Interviewer: The target is a lipid/polyisoprenoid-binding YceI-like domain-containing protein from Streptomycetaceae.

Target sequence: MTTASPKPGQYAIDGPRSEITFVTKHMFGLGTVRGSFRLRDGSVSLAEPLTGSRVHAVADAGSFHTGNSNRDRQVVSKALLDADAYPEIVFTSTRAELDAAGAWALPGQLSAHGVRAPVTFTVTKAEVDGDEIAVVATATVDRYAHGVTRLKGVAARYLQLTATVRARHADAGSA

Starting minibinder sequence: MSEFEFGDVKLDYEGEFDEEEEKLKAAFRKYLLEFLKRYGIELDNAFQFAFKDQDQFKKEVRKAYRKAKKEVQ

Computed backbone of the complex, before any changes:
């Protein structure tokens, strides 16, 4: 968080005002698919110094949406995400660090399709508004690392994710 | 299990390419587009076709790849 110094402490992610969007290629690069997952809930523990900050965020695997109903149904099916068996996509990070470009990074673990693998989110925008923070962070997700390996070429290996997160300081909201 | 690996089609769309591979990929994409046009399939609906008619999809992808290899030889 670089625009203003956010208040340390626990923040609750406002799922309805947050979203996960993604961009990926399909058909061997002929086209681009843009879509979203619902960010359900989560928490951010902002530490002082920020390097000790922690994140836990949960998205619904079954909320995969690209506006093509046949694709959406097939992606959440047993053949790919298997959202009935693995309904949650979970990101957990226990630290923040400055990367070589001077941006805050959140190295962590992403659990999807029942498989945990390393993922790093890079904070590209952060704003503080009283007891609320608004953060934009990006990551590249490798679906193969999660065992989601079907339809190679038709669906690209990598998804470019953008998390747009709003969170409110828990002490301010819970009183 | 029937993953969509396409025999001798070894294209990592996400990776770096040498000049020869880049020419092959360009031709391959052209013939993939021709395949979609022949079936009246919009690009956004190719995912559904790949799921519904996997064997036919694989045949068409392999045909497009063979045409592409022949073109760049």

All structures and binding effects here are computed predictions, not measurements.

How does the binder fare with Leu32 to Met, Leu43 to Ser and Phe47 to Met?

Designer: This mutant underperforms the starting design in silico. Leu32, in helix 1, originally touches target Phe28 and Leu30. In helix 2, Leu43 rests against target His26, Met27 and Leu30, while Phe47 sits among target residues including Val75, Leu80, Leu151 and Val154. Shrinking the helix 2 side chains may weaken hydrophobic packing, but the mutant cannot be placed reliably.

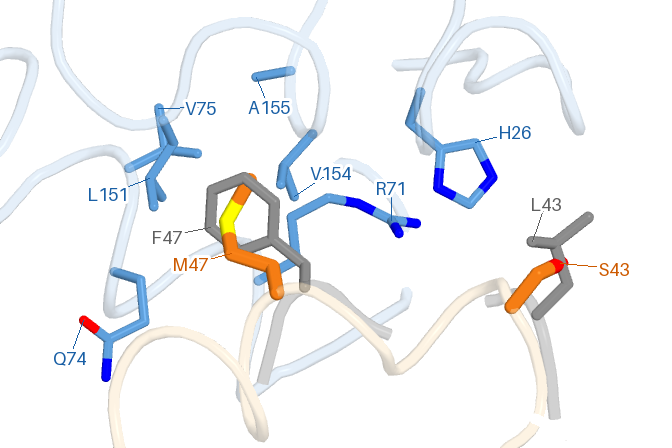
Binder Phe47 to Met and Leu43 to Ser near target His26, Val75 and Val154, with old side chains gray, new ones orange and target residues blue. Each close-up shows one of several predicted models, with close polar atoms joined by dashes; only those that persist from model to model count as bonds in the text.

Interviewer: What about Glu3 to Lys, Tyr13 to Arg and Phe51 to His?

Designer: Predicted binding is about unchanged, so the starting design remains the incumbent. In the binder's loops, position 3 loses only glancing contacts and position 13 leaves target Phe28. His51, in helix 2, keeps target Gln74 but loses Ala79 and Leu151. Those contacts appear dispensable here.

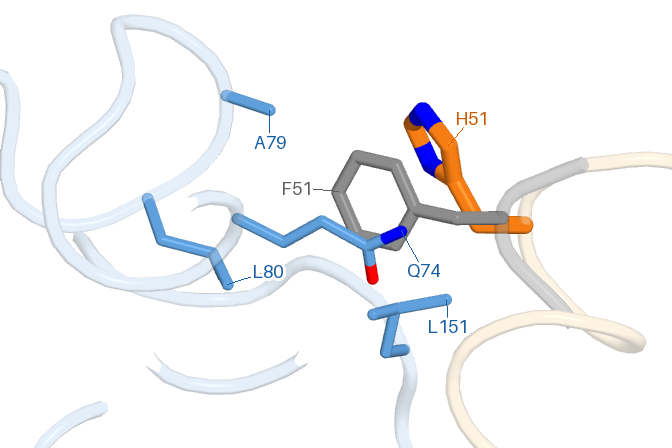
Binder Phe51 to His, with target Gln74, Ala79 and Leu151.

Interviewer: And Glu5 to Ser, Leu33 to Ile and Leu43 to Glu?

Designer: Together they are predicted to impair binding. Loop residue Glu5 has a salt bridge to target Lys152 that serine cannot make, whereas Leu33 only grazes target Leu30. Glu43 would bring charge to a largely nonpolar patch. With no dependable pose, these explanations are tentative.

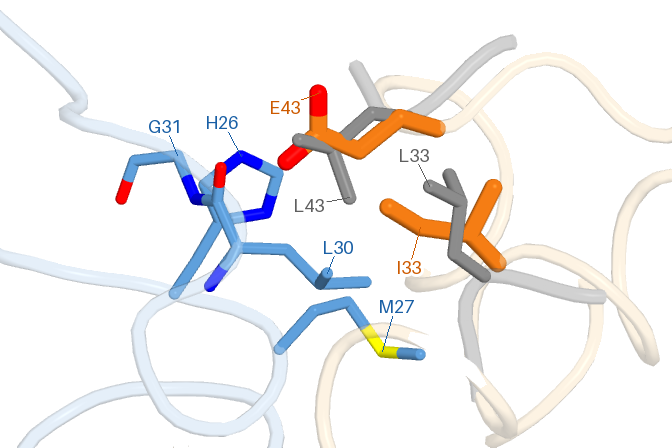
Binder Leu43 to Glu and Leu33 to Ile, with target His26, Met27 and Leu30.

Interviewer: What happens with Phe4 to Ser, Phe47 to Gln and Phe57 to Arg?

Designer: The mutant is far less likely to bind, by the model. In the incumbent, loop residue Phe4 and Phe47 both meet target Leu151, and Phe57, in helix 3, meets target Met27 and Val154. The mutant's placement is uncertain, but polar replacements probably suit these greasy surfaces poorly.

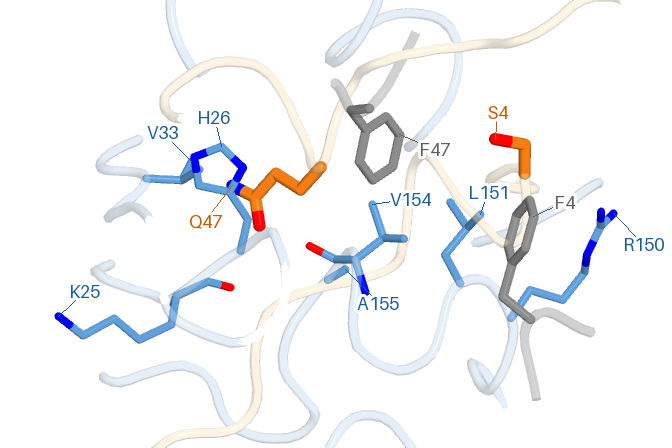
Binder Phe47 to Gln and Phe4 to Ser, overlaid on the incumbent's pose, with target Arg150, Leu151 and Val154.

Interviewer: How about Leu36 to Ile with Phe57 to Ser?

Designer: That pair underperforms severely in silico. Both original side chains lie against target Met27. Isoleucine stays hydrophobic, so I suspect the lost ring more, although isoleucine's branching could also disturb helix 1. There is no trustworthy pose to help separate them.

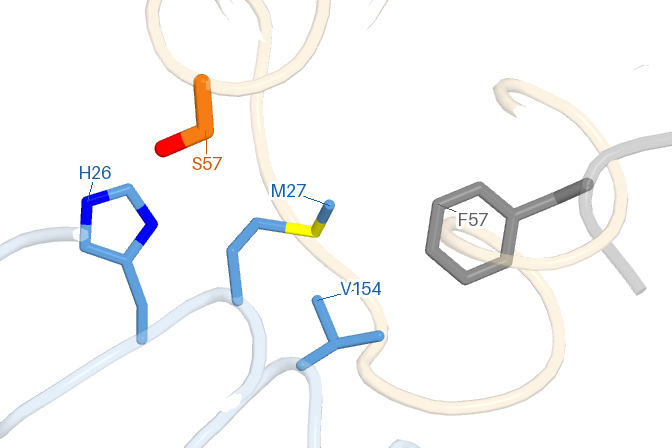
Binder Phe57 to Ser, overlaid on the incumbent's pose, with target His26, Met27 and Val154.

Interviewer: And Glu14 to Ile, Arg29 to Glu and Phe47 to Glu?

Designer: By the model, binding becomes less likely. Glu14 originally just brushes target Tyr158, and Arg29, in helix 1, leans on target Leu30. Burying a carboxylate in Phe47's hydrophobic pocket is plausibly the main cost, though the new contacts are unresolved.

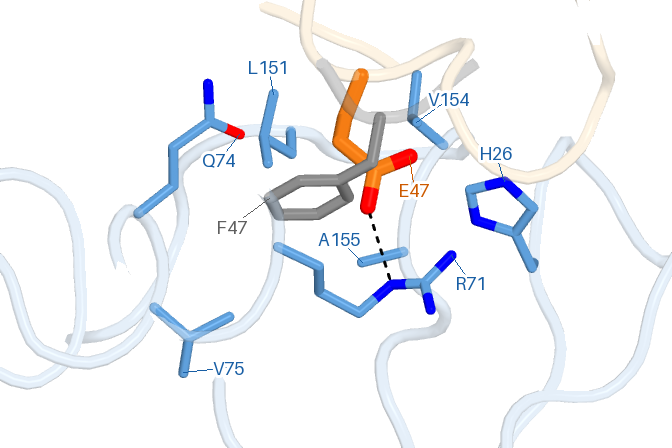
Binder Phe47 to Glu, with target Arg71, Val75, Leu151 and Val154.

Interviewer: What do Phe4 to Glu, Ala50 to Val and Phe51 to Leu do?

Designer: They leave performance in silico about level and are not kept. Positions 4 and 51 lose target Leu151, while Val50, in helix 2, still touches target Val154. Binder Arg29 gains a hydrogen bond to the backbone of target Gly29, which might offset some lost packing.

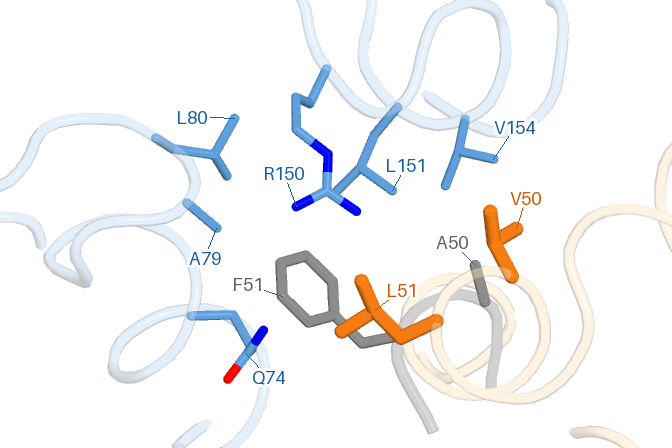
Binder Phe51 to Leu and Ala50 to Val, with target Gln74, Leu151 and Val154.

Interviewer: What about Gln48 to Glu with Phe51 to Tyr?

Designer: The pair is predicted to improve binding greatly, and this mutant becomes the incumbent. Tyr51 keeps target Gln74 and Leu151, gives up Ala79 and gains a hydrogen bond to Ser77. Glu48, in helix 2, hydrogen-bonds to target Asn70 as glutamine does. Elsewhere, binder Phe35 reaches target Met27, binder Phe47 adds target Ala155, and binder Leu43 forms a backbone hydrogen bond with target His26. The whole interface may sit more snugly, but neither mutation can take the credit alone.

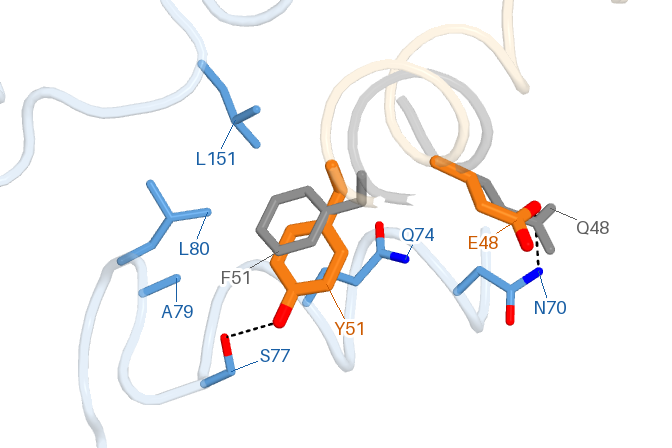
Binder Phe51 to Tyr and Gln48 to Glu, with target Asn70, Gln74 and Ser77.

Interviewer: And Tyr13 to Glu, Glu14 to Asp and Asp53 to Asn?

Designer: This mutant outperforms the incumbent in silico, so all three mutations carry forward. None of these loop positions has a lasting target contact beforehand. Afterward, Asp14 lies against target Lys25, where opposite charges may help, while Glu13 and Asn53 stay unengaged. Binder Phe4 also gains target Lys152, and binder Asp12 gains target Phe28, suggesting that the loops settle differently.

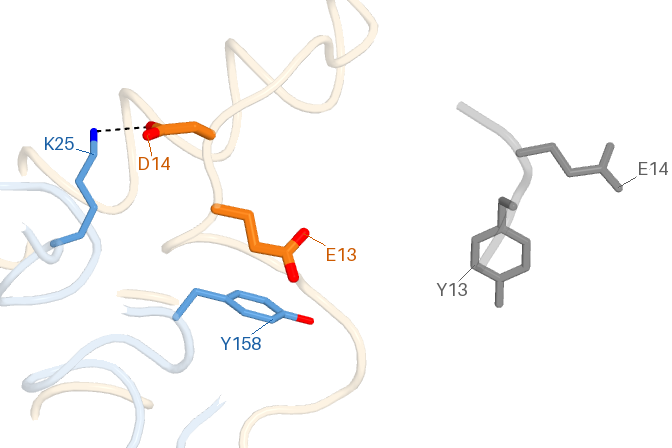
Binder Glu14 to Asp and Tyr13 to Glu, with target Lys25 and Tyr158 and the earlier binder overlaid on the new pose.

Interviewer: How do Phe4 to Ile, Glu48 to Leu and Tyr51 to Glu fare?

Designer: They make binding much less likely, by the model. Ile4 loses target Phe28 and Lys152. Leu48 still touches target Asn70, but its side chain cannot hydrogen-bond. Glu51 bonds to target Gln74 while losing Ser77 and Leu151. Lost packing and lost polar pairing could both contribute.

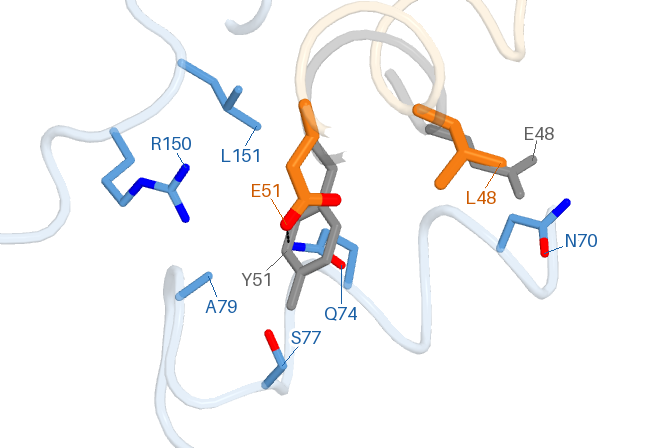
Binder Tyr51 to Glu and Glu48 to Leu, with target Asn70, Gln74, Ser77 and Leu151.

Interviewer: What about Phe4 to Glu, Ala50 to Val and Tyr51 to Phe?

Designer: This combination is predicted to impair binding. Glu4 lets go of target Phe28 and Lys152, Val50 stays on target Val154, and Phe51 trades the bond with target Ser77 for contact with Ala79. Binder Phe35 also leaves target Met27, and binder Leu43 loses its backbone bond with target His26, hinting at a wider shift.

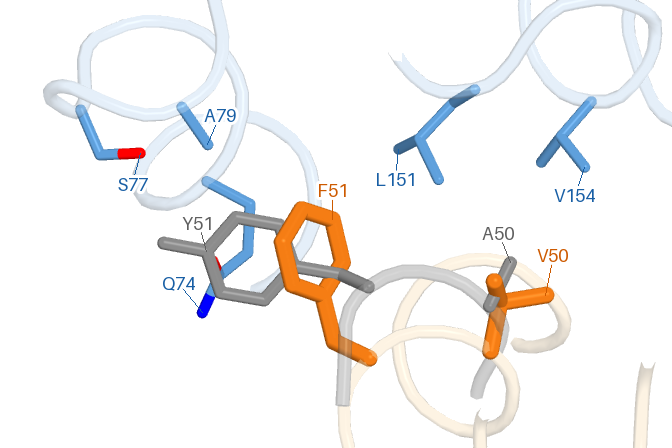
Binder Tyr51 to Phe and Ala50 to Val, with target Ser77, Ala79 and Val154.

Interviewer: And just Phe4 to Glu with Ala50 to Val?

Designer: In silico, it underperforms the incumbent by a wide margin. The same losses appear at binder positions 4, 35 and 43, even with Tyr51 retained. Valine's extra bulk against target Val154 might nudge helix 2 outward. Yet the pair is tolerated alongside Leu51 in the starting design, so context seems to matter.

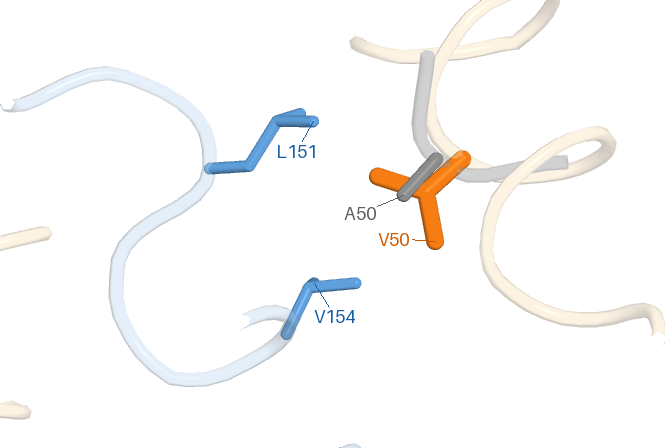
Binder Ala50 to Val, with target Leu151 and Val154.

Interviewer: What happens with Tyr51 to Phe and Lys67 to Leu?

Designer: The mutant is about as likely to bind, by the model, and the incumbent stays. Phe51 loses the bond to target Ser77 but covers Gln74, Ala79 and Leu151. Position 67, in helix 3, has no persistent contact either way. The tyrosine hydroxyl therefore looks nonessential and may not explain the earlier large gain.

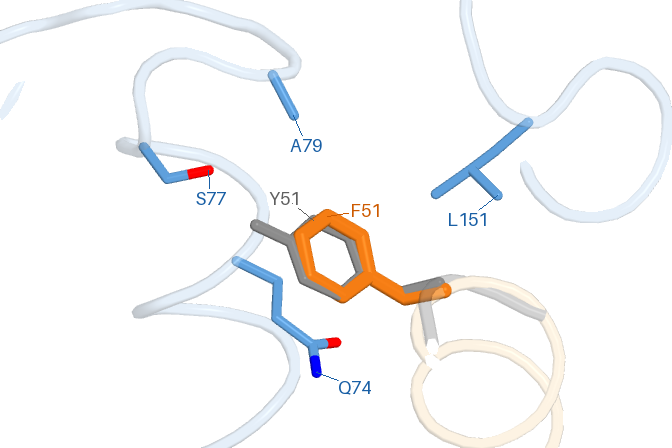
Binder Tyr51 to Phe, with target Gln74, Ser77, Ala79 and Leu151.

Interviewer: How about Phe4 to Glu with Asn45 to Asp?

Designer: It roughly matches the incumbent in silico and is not adopted. Glu4 loses target Phe28 and only skims Lys152, while Asp45, in helix 2, preserves the hydrogen bond to target Asn68. Unless Asp45 compensates, this points toward Val50 as the trouble when it is paired with Glu4.

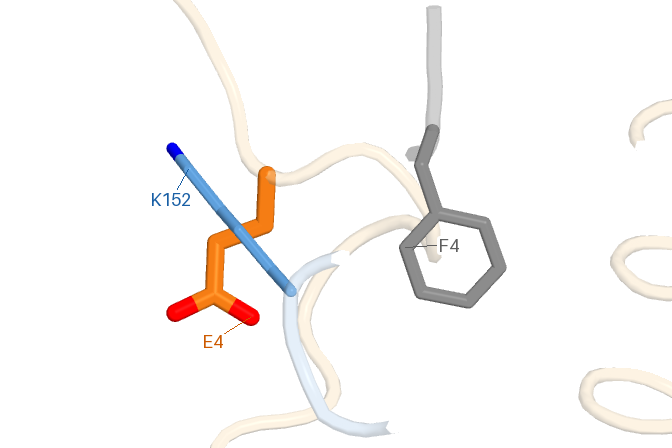
Binder Phe4 to Glu, with target Lys152 and the earlier binder overlaid on the new pose.

Interviewer: And Asp12 to Ala with Ala46 to Ile?

Designer: These are predicted to impair binding sharply. Loop position 12 loses target Phe28. Ile46, in helix 2, touches target Met27 as alanine does, but binder Leu36 loses that same methionine. A bulky residue may crowd this spot, though the two mutations are not separated.

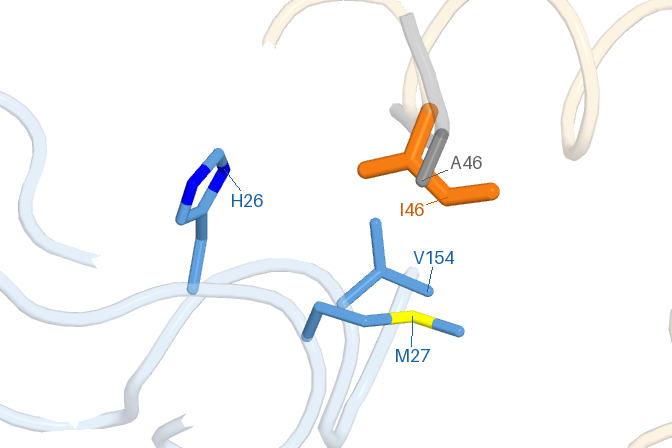
Binder Ala46 to Ile, with target His26, Met27 and Val154.

Interviewer: What do Arg29 to Val, Phe35 to Ser and Tyr51 to Arg do?

Designer: The mutant heavily underperforms in silico. In the incumbent, Arg29 hydrogen-bonds to the backbone of target Phe28, Phe35 covers target Met27, and Tyr51 meets target Gln74, Ser77 and Leu151. Losing a hydrogen-bond donor and both rings could explain the drop, but the model finds no convincing arrangement to inspect.

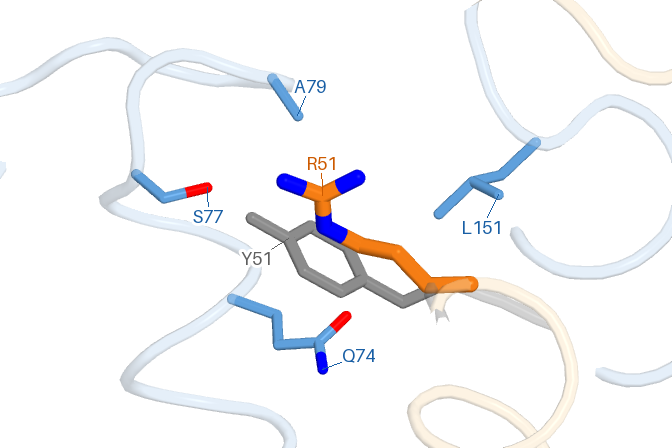
Binder Tyr51 to Arg, with target Gln74, Ser77 and Leu151.

Interviewer: Which design comes out best overall?

Designer: The one carrying Tyr13 to Glu, Glu14 to Asp, Gln48 to Glu, Phe51 to Tyr and Asp53 to Asn. It far outperforms the start in silico, and its interface is predicted with confidence.

Final sequence: MSEFEFGDVKLDEDGEFDEEEEKLKAAFRKYLLEFLKRYGIELDNAFEFAYKNQDQFKKEVRKAYRKAKKEVQ

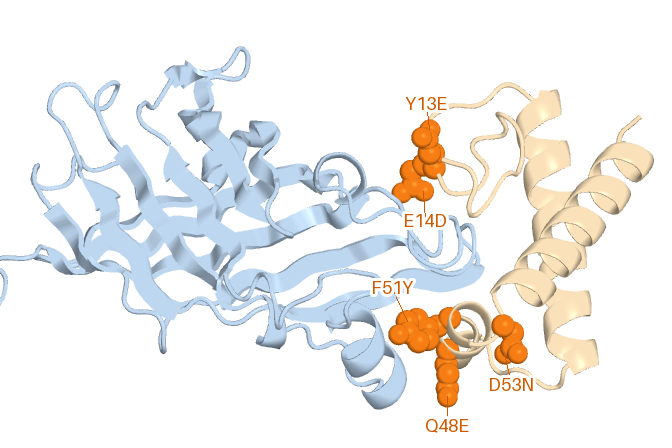
The final complex, with the target pale blue, the binder pale orange and side chains that differ from the start as orange spheres.

Interviewer: What does this target want from a binder?

Designer: The predictions favor hydrophobic cover for two patches. The target's Met27, Phe28 and Leu30 are surrounded by binder Leu32, Phe35, Leu36, Leu43 and Phe57, and the target pocket lined by Val75, Leu80, Leu151 and Val154 takes binder Phe47. Beside these, the favored design has polar partners: binder Asp44 and Asn45 for target Asn68, Asp44 also for target Arg71, and binder Glu48 for target Asn70. Tyr or Phe suits binder position 51, and an acidic residue near target Lys25 may help.

The predictions argue against polar replacements at binder positions 43, 47 and 57, and for keeping alanine at 46 and, less consistently, 50. Each of these preferences is inferred from mutations made in combination.